Client: Which surface does my nanobody cover on its target, a DUF4258 domain-containing protein from Chloroflexota?

The target is: MSANLVITDHARQRMARRNVSKQQLSFILEHGEETHCAGARLVHLRRKDIPEPLRRVDKFARLEGVTVVLSSDSPTVMTVWRNRRHGLRRIRDKPRYSC

The starting nanobody is: QVKLQESGGGLVQPGGSLRLSCASSVPISIFKRLGWYRQAPGKQRELVAGIILSFIIRYADSVKGRFTISRDDAKNTVFLQMNSLTTEDTAVYYCNAGQKGRGGDADYWGQGTQVTVSS

Predicted structure:
């Protein structure tokens, strides 16, 4: 478990709506691909980022396409997004986090 | 070529402290993961402490409150401060660094430094 991770109230609400537990959040942060955008660090979980044995486990397989948005300069989770069809392209199109 | 060099291990009495250092031949800012693992005789190597994504810190439950991981990017060095040591902390401690790249993940390991906690 991350000792210093801060999860904003907004991020907690988003996690609840998207059925993402703290354990699943940590999984995404450990395995996902990081992209740096103005004002944020994005960690996006692709199918290939999920270890082969875990791709058959629904708890982890369903995390494909989830993006965790971190503050650029602190261990703070700002929000969580799910991009079912387009992955990082939809994230990059969001006005707040243009890359 | 990336090289990691541990130092600071040794013999210490229970209740004592040690500070481990891991010097990197390249800037540590290039790594997505930095950490310390340990392996005791007959046991699997286990994570002790890690830093991921530059800021997010993880500890094994067995060391929380006693060990502190830190980094000094100017010195290309990662530290592990170990306090309140017990005989259960006896192990070889390994520095680990990892990065993601187009050709796949790359993990680098030091040679290890022995920590022995004994009366």

Consultant: It covers the target's N-terminal segment, M1 to L5, a helix carrying L29 and E30, nearby strands, and the loop around P75, mostly using CDR2. Numbering is sequential along each chain, without an antibody scheme. Every structure and outcome we discuss comes from computational prediction, not measurement.

Client: How does the CDR2 substitution I57N compare with the template, meaning the best design so far?

Consultant: It ranks about the same, so the template stays. Binder residue 57 still hydrogen-bonds through its backbone, though its backbone pairing shifts from target A3 to N4. Such bonds probably depend little on the side chain.

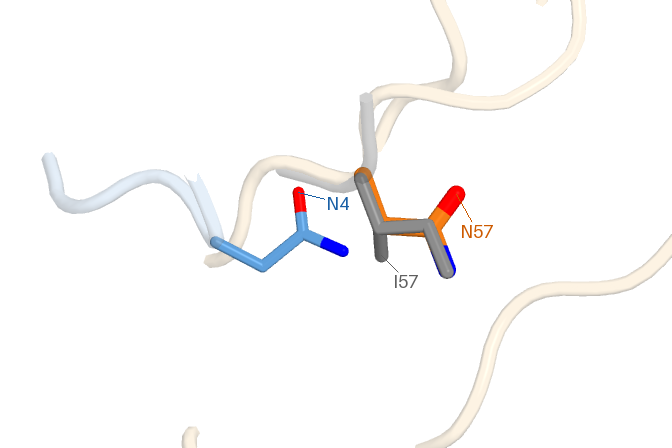
I57N beside target N4, with the old side chain gray, the new one orange and target residues blue. Throughout, dashed lines are the polar contacts of just the one model drawn; only those that persist from model to model count as bonds in the text.

Client: What about I52T, F55N and I57L in CDR2, with K100Y in CDR3?

Consultant: That set ranks worse and is dropped. No reliable pose emerges. In the template, I52 rests against target L29, and F55 against R41 and D73 to P75. Making both polar may weaken that packing, but no single substitution can be blamed.

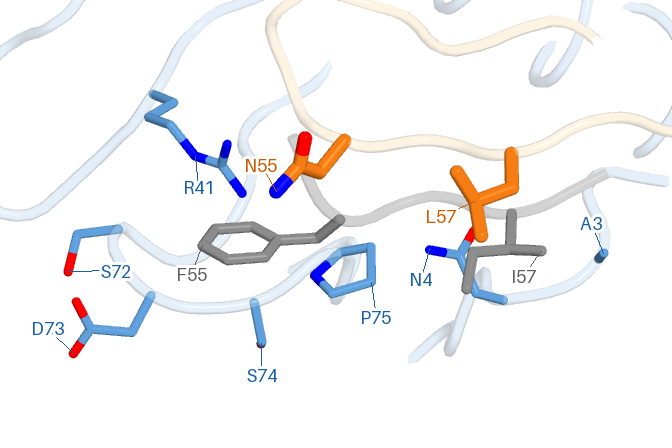
F55N and I57L, with target A3, N4, R41 and S72 to P75.

Client: And I56T alone, in CDR2?

Consultant: It ranks far worse, and the binder cannot be placed with confidence. The template keeps I56, which nestles among target L5, L70 and P75. Threonine is smaller and brings a hydroxyl, probably a poor match for that hydrophobic patch.

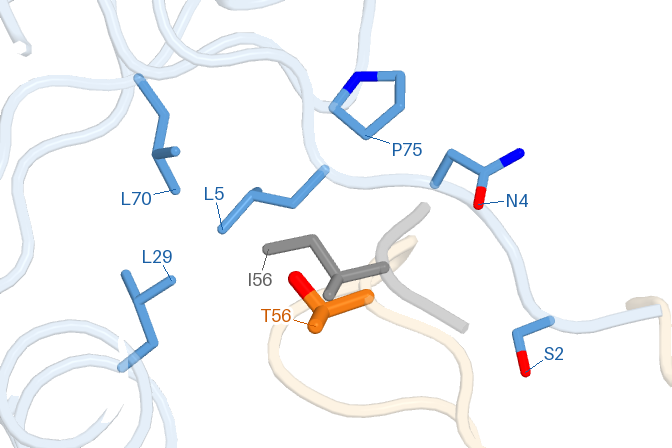
I56T, with target residues including L5, L70 and P75.

Client: How does I52L fare, in the same loop?

Consultant: It ranks far better and becomes the template. Isoleucine touches target L29, while leucine reaches both L29 and E30, although binder I56 loses touch with target L70. Leucine branches farther from the backbone, which may fit the helix surface better.

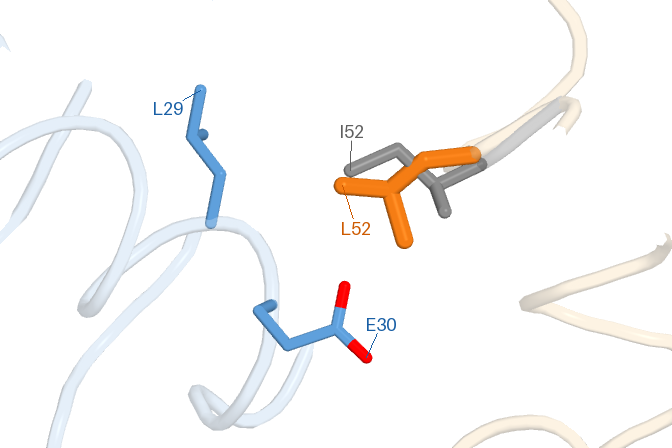
I52L beside target L29 and E30.

Client: What does Y59V do, at the end of CDR2?

Consultant: This step ranks better and is carried forward. Tyrosine's packing against target A3 gives way to a backbone hydrogen bond with S2. Binder I57 also pairs its backbone with target N4, and binder D61 hydrogen-bonds to M1 and S2. The gain plausibly comes from closer alignment with the target's N-terminal segment.

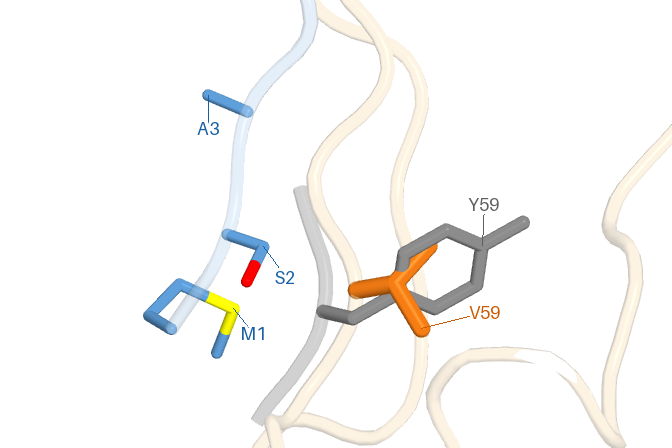
Y59V beside target M1, S2 and A3.

Client: And its neighbour, R58M?

Consultant: That ranks worse, so arginine stays. Methionine still lies against target M1 but cannot form the salt bridge to E30. Binder R33 loses its own bridge to E30 too, and binder K100 parts from target E33. Leaving E30 without either positive partner may be the cost.

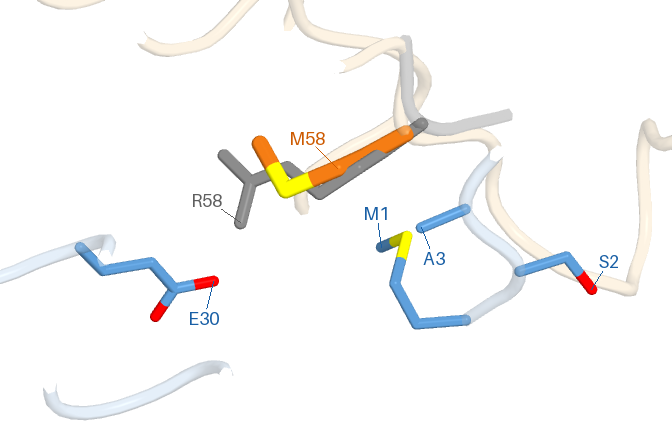
R58M with target M1, S2, A3 and E30.

Client: Suppose L53F, I56L and R58L in CDR2 come with R102I in CDR3?

Consultant: Together they rank far worse and are discarded, with no trustworthy pose to inspect. In the template, L53 sits against target L29 and E34, I56 against L5 and P75, and R58 pairs with E30, while R102 has no stable partner. Reshaping two packing residues while removing a salt bridge may be too much, though the effects cannot be separated.

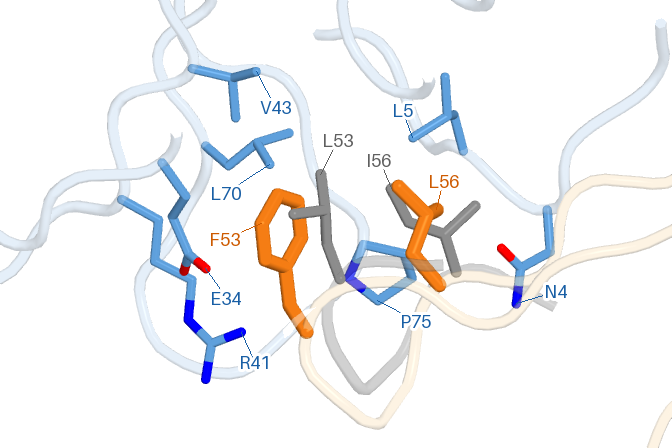
L53F and I56L, with target residues including L5, E34, R41 and P75.

Client: What happens with D105T in CDR3?

Consultant: The ranking hardly moves, and the template is unchanged. Aspartate only grazes target E30, and threonine makes no lasting contact. Binder K100 loses both a salt bridge to target D49 and an unfavorable approach to R46, changes that might offset each other.

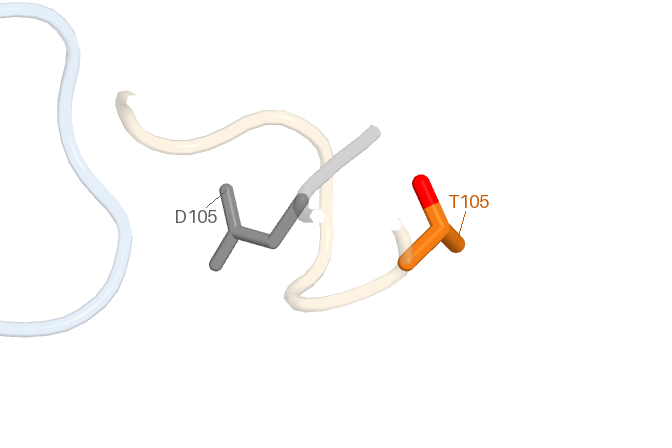
D105T, with the old binder laid onto the new pose and no target residue close enough to draw.

Client: And G98I, also in CDR3?

Consultant: It ranks worse, so glycine remains. Neither residue steadily touches the target, yet binder I57 shifts its backbone pairing from target N4 to A3, and binder V59 and D61 lose bonds to the backbone of S2 and M1. The added bulk may alter the loop and disturb the pose indirectly.

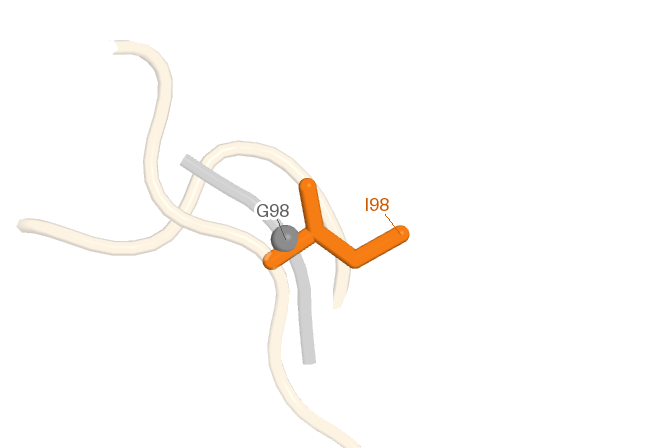
G98I, with no target residue near enough to draw.

Client: How about F55I and V59Y in CDR2, plus G101R and R102D in CDR3?

Consultant: The combination ranks better and is the new template. Binder I55 keeps the backbone bond to target N4 and the packing against S74 and P75, but gives up R41 and D73. The restored Y59 retains the backbone bond to S2, so that bond does not require valine. Binder R101, like the glycine before it, has no steady partner, whereas D102 gains a salt bridge to target K48. Elsewhere, binder I56, R58 and D61 lose contacts with P75, M1 and S2, respectively. An acid near K48 makes chemical sense, but this step isolates no substitution.

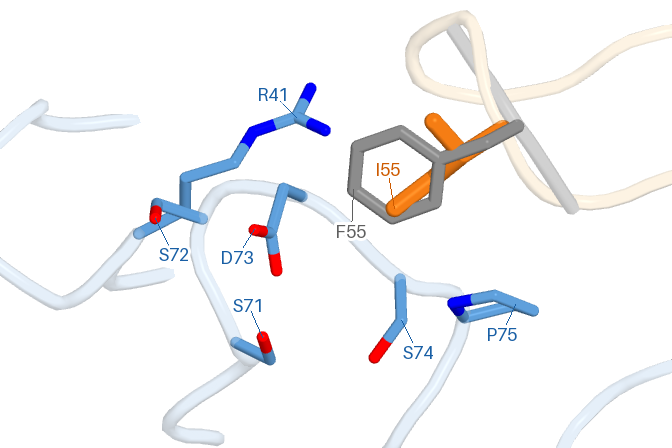
F55I with target R41 and S71 to P75.

Client: What does R58M do on this template?

Consultant: Here it ranks about level and is not adopted. Methionine trades the salt bridge with target E30 for packing against A3. This time binder R33 keeps its bridge to E30, which may explain the milder result.

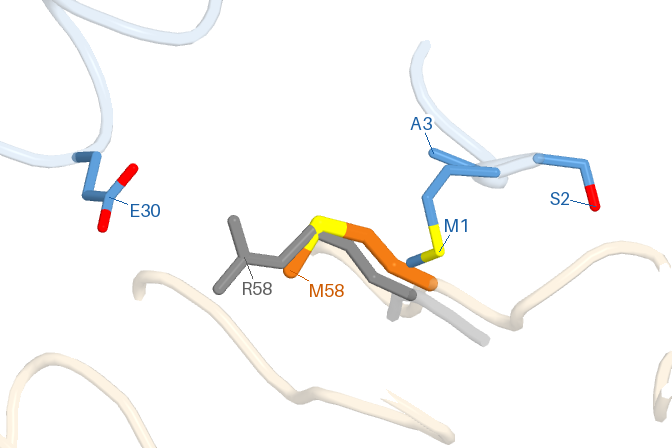
R58M beside target M1, S2, A3 and E30.

Client: And R33N, in CDR1?

Consultant: The design ranks worse, so R33 is retained. The short, neutral asparagine loses the salt bridge to target E30 and finds no replacement. That suggests R33 is the more important of the two arginines facing E30.

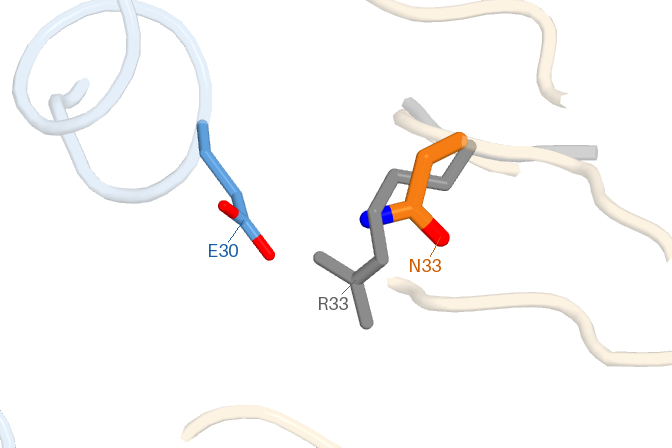
R33N with target E30.

Client: What of K32Y in CDR1, together with S54H, I55F and Y59G in CDR2?

Consultant: They rank far worse and are set aside, with the pose left uncertain. The template's K32 hydrogen-bonds to the backbone of target L29, E30 and G32, at the helix end, which tyrosine is unlikely to reproduce. Binder S54 only brushes target R41, while I55 and Y59 bond to N4 and S2. Losing the lysine is one plausible cause among several.

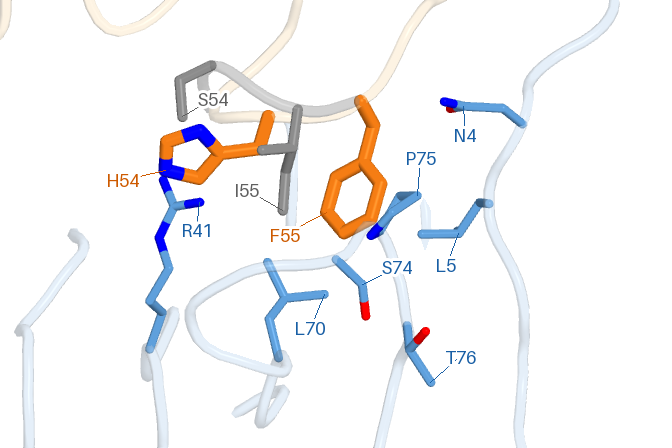
I55F and S54H, with the variant laid onto the earlier design's pose, near target residues including N4, R41, S74 and P75.

Client: How does I57T in CDR2 compare?

Consultant: It is roughly a tie, so isoleucine stays. Threonine keeps the backbone bonds to target N4 and adds another hydrogen bond to it, without evident benefit. Again, the backbone seems to matter most here.

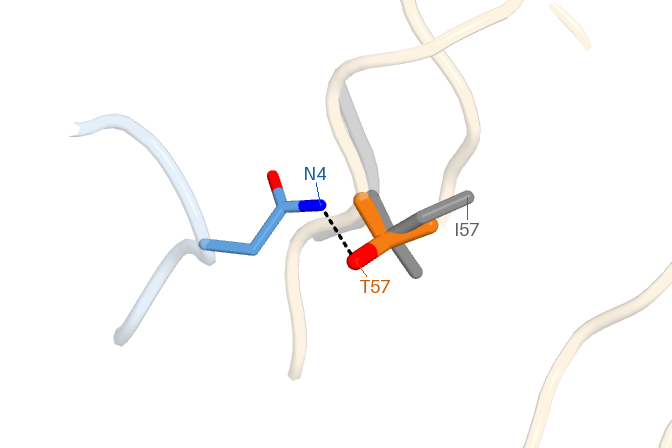
I57T beside target N4.

Client: And L52P and I57L in CDR2, with K100R and D102E in CDR3?

Consultant: This step ranks far worse and is not kept. Proline loses the packing against target L29 and E30, L57 loses the bonds to N4, and E102 loses the bridge to K48, although R100 still pairs with D49. Binder K32, R33 and L53 also lose bonds to target L29, E30 and R41, respectively, and new bonds from binder S54 to E34 and R41 apparently do not compensate. Proline may distort CDR2, but its share is not isolated.

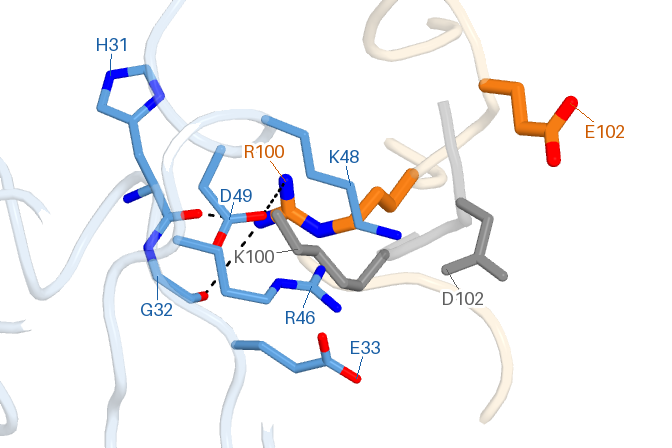
K100R and D102E, with target H31 to E33, R46, K48 and D49.

Client: What about D102S alone?

Consultant: It ranks much the same, and the template keeps aspartate. Serine gives up the salt bridge to target K48, so that bridge probably contributes little by itself.

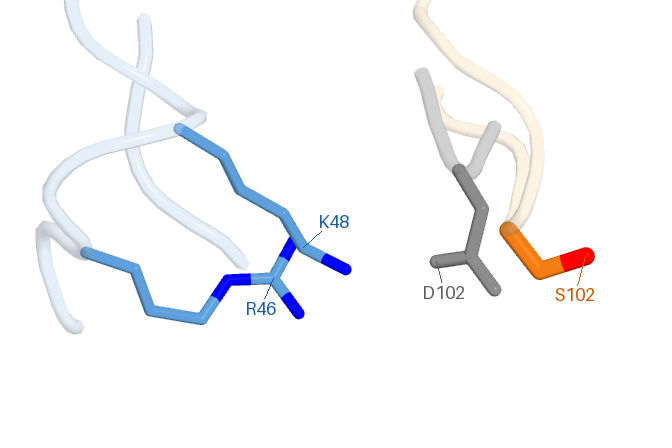
D102S with target R46 and K48.

Client: And D105T on the current template?

Consultant: Now it ranks better and is adopted. Neither residue holds a steady contact with the target, so the contacts do not explain the gain. The same substitution is neutral on an earlier template, which suggests its effect depends on the surrounding sequence.

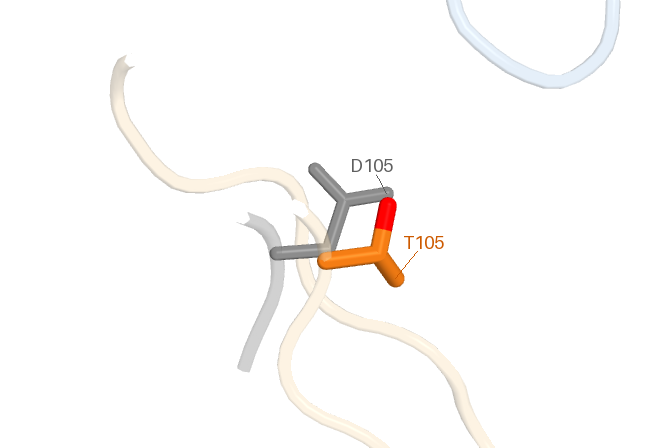
D105T, with no target residue close enough to show.

Client: Which design is best overall?

Consultant: That latest template, which carries I52L, F55I, G101R, R102D and D105T. It ranks far better than the start, and its predicted interface is confident.

Its sequence is: QVKLQESGGGLVQPGGSLRLSCASSVPISIFKRLGWYRQAPGKQRELVAGILLSIIIRYADSVKGRFTISRDDAKNTVFLQMNSLTTEDTAVYYCNAGQKRDGGTADYWGQGTQVTVSS

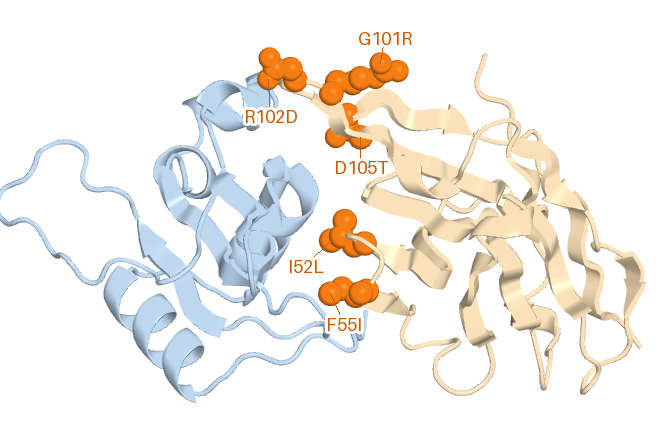
The whole final complex, with the target pale blue, the binder pale orange and side chains that differ from the start as orange spheres.

Client: So what does this target want from a binder?

Consultant: The predictions favor a hydrophobic CDR2, with leucine at 52 against target L29 and E30, L53 beside it, I55 against S74 and P75, and isoleucine at 56 against L5. Binder positions 57 and 59 hold the target's N-terminal segment through their backbones and accept some side-chain variety.

They also favor positive residues around target E30, with K32 bonding to the backbone there and R33 forming a salt bridge, while R58 is replaceable in some settings. In CDR3, K100 pairs with target D49 and D102 with R46 and K48, though serine does about as well at 102, and threonine can help at 105. The predictions argue against a small polar residue at 56, losing the charge at 33, and bulk at 98. Less specifically, they warn against combinations that put proline at 52, remove K32 or reshape several packing residues at once.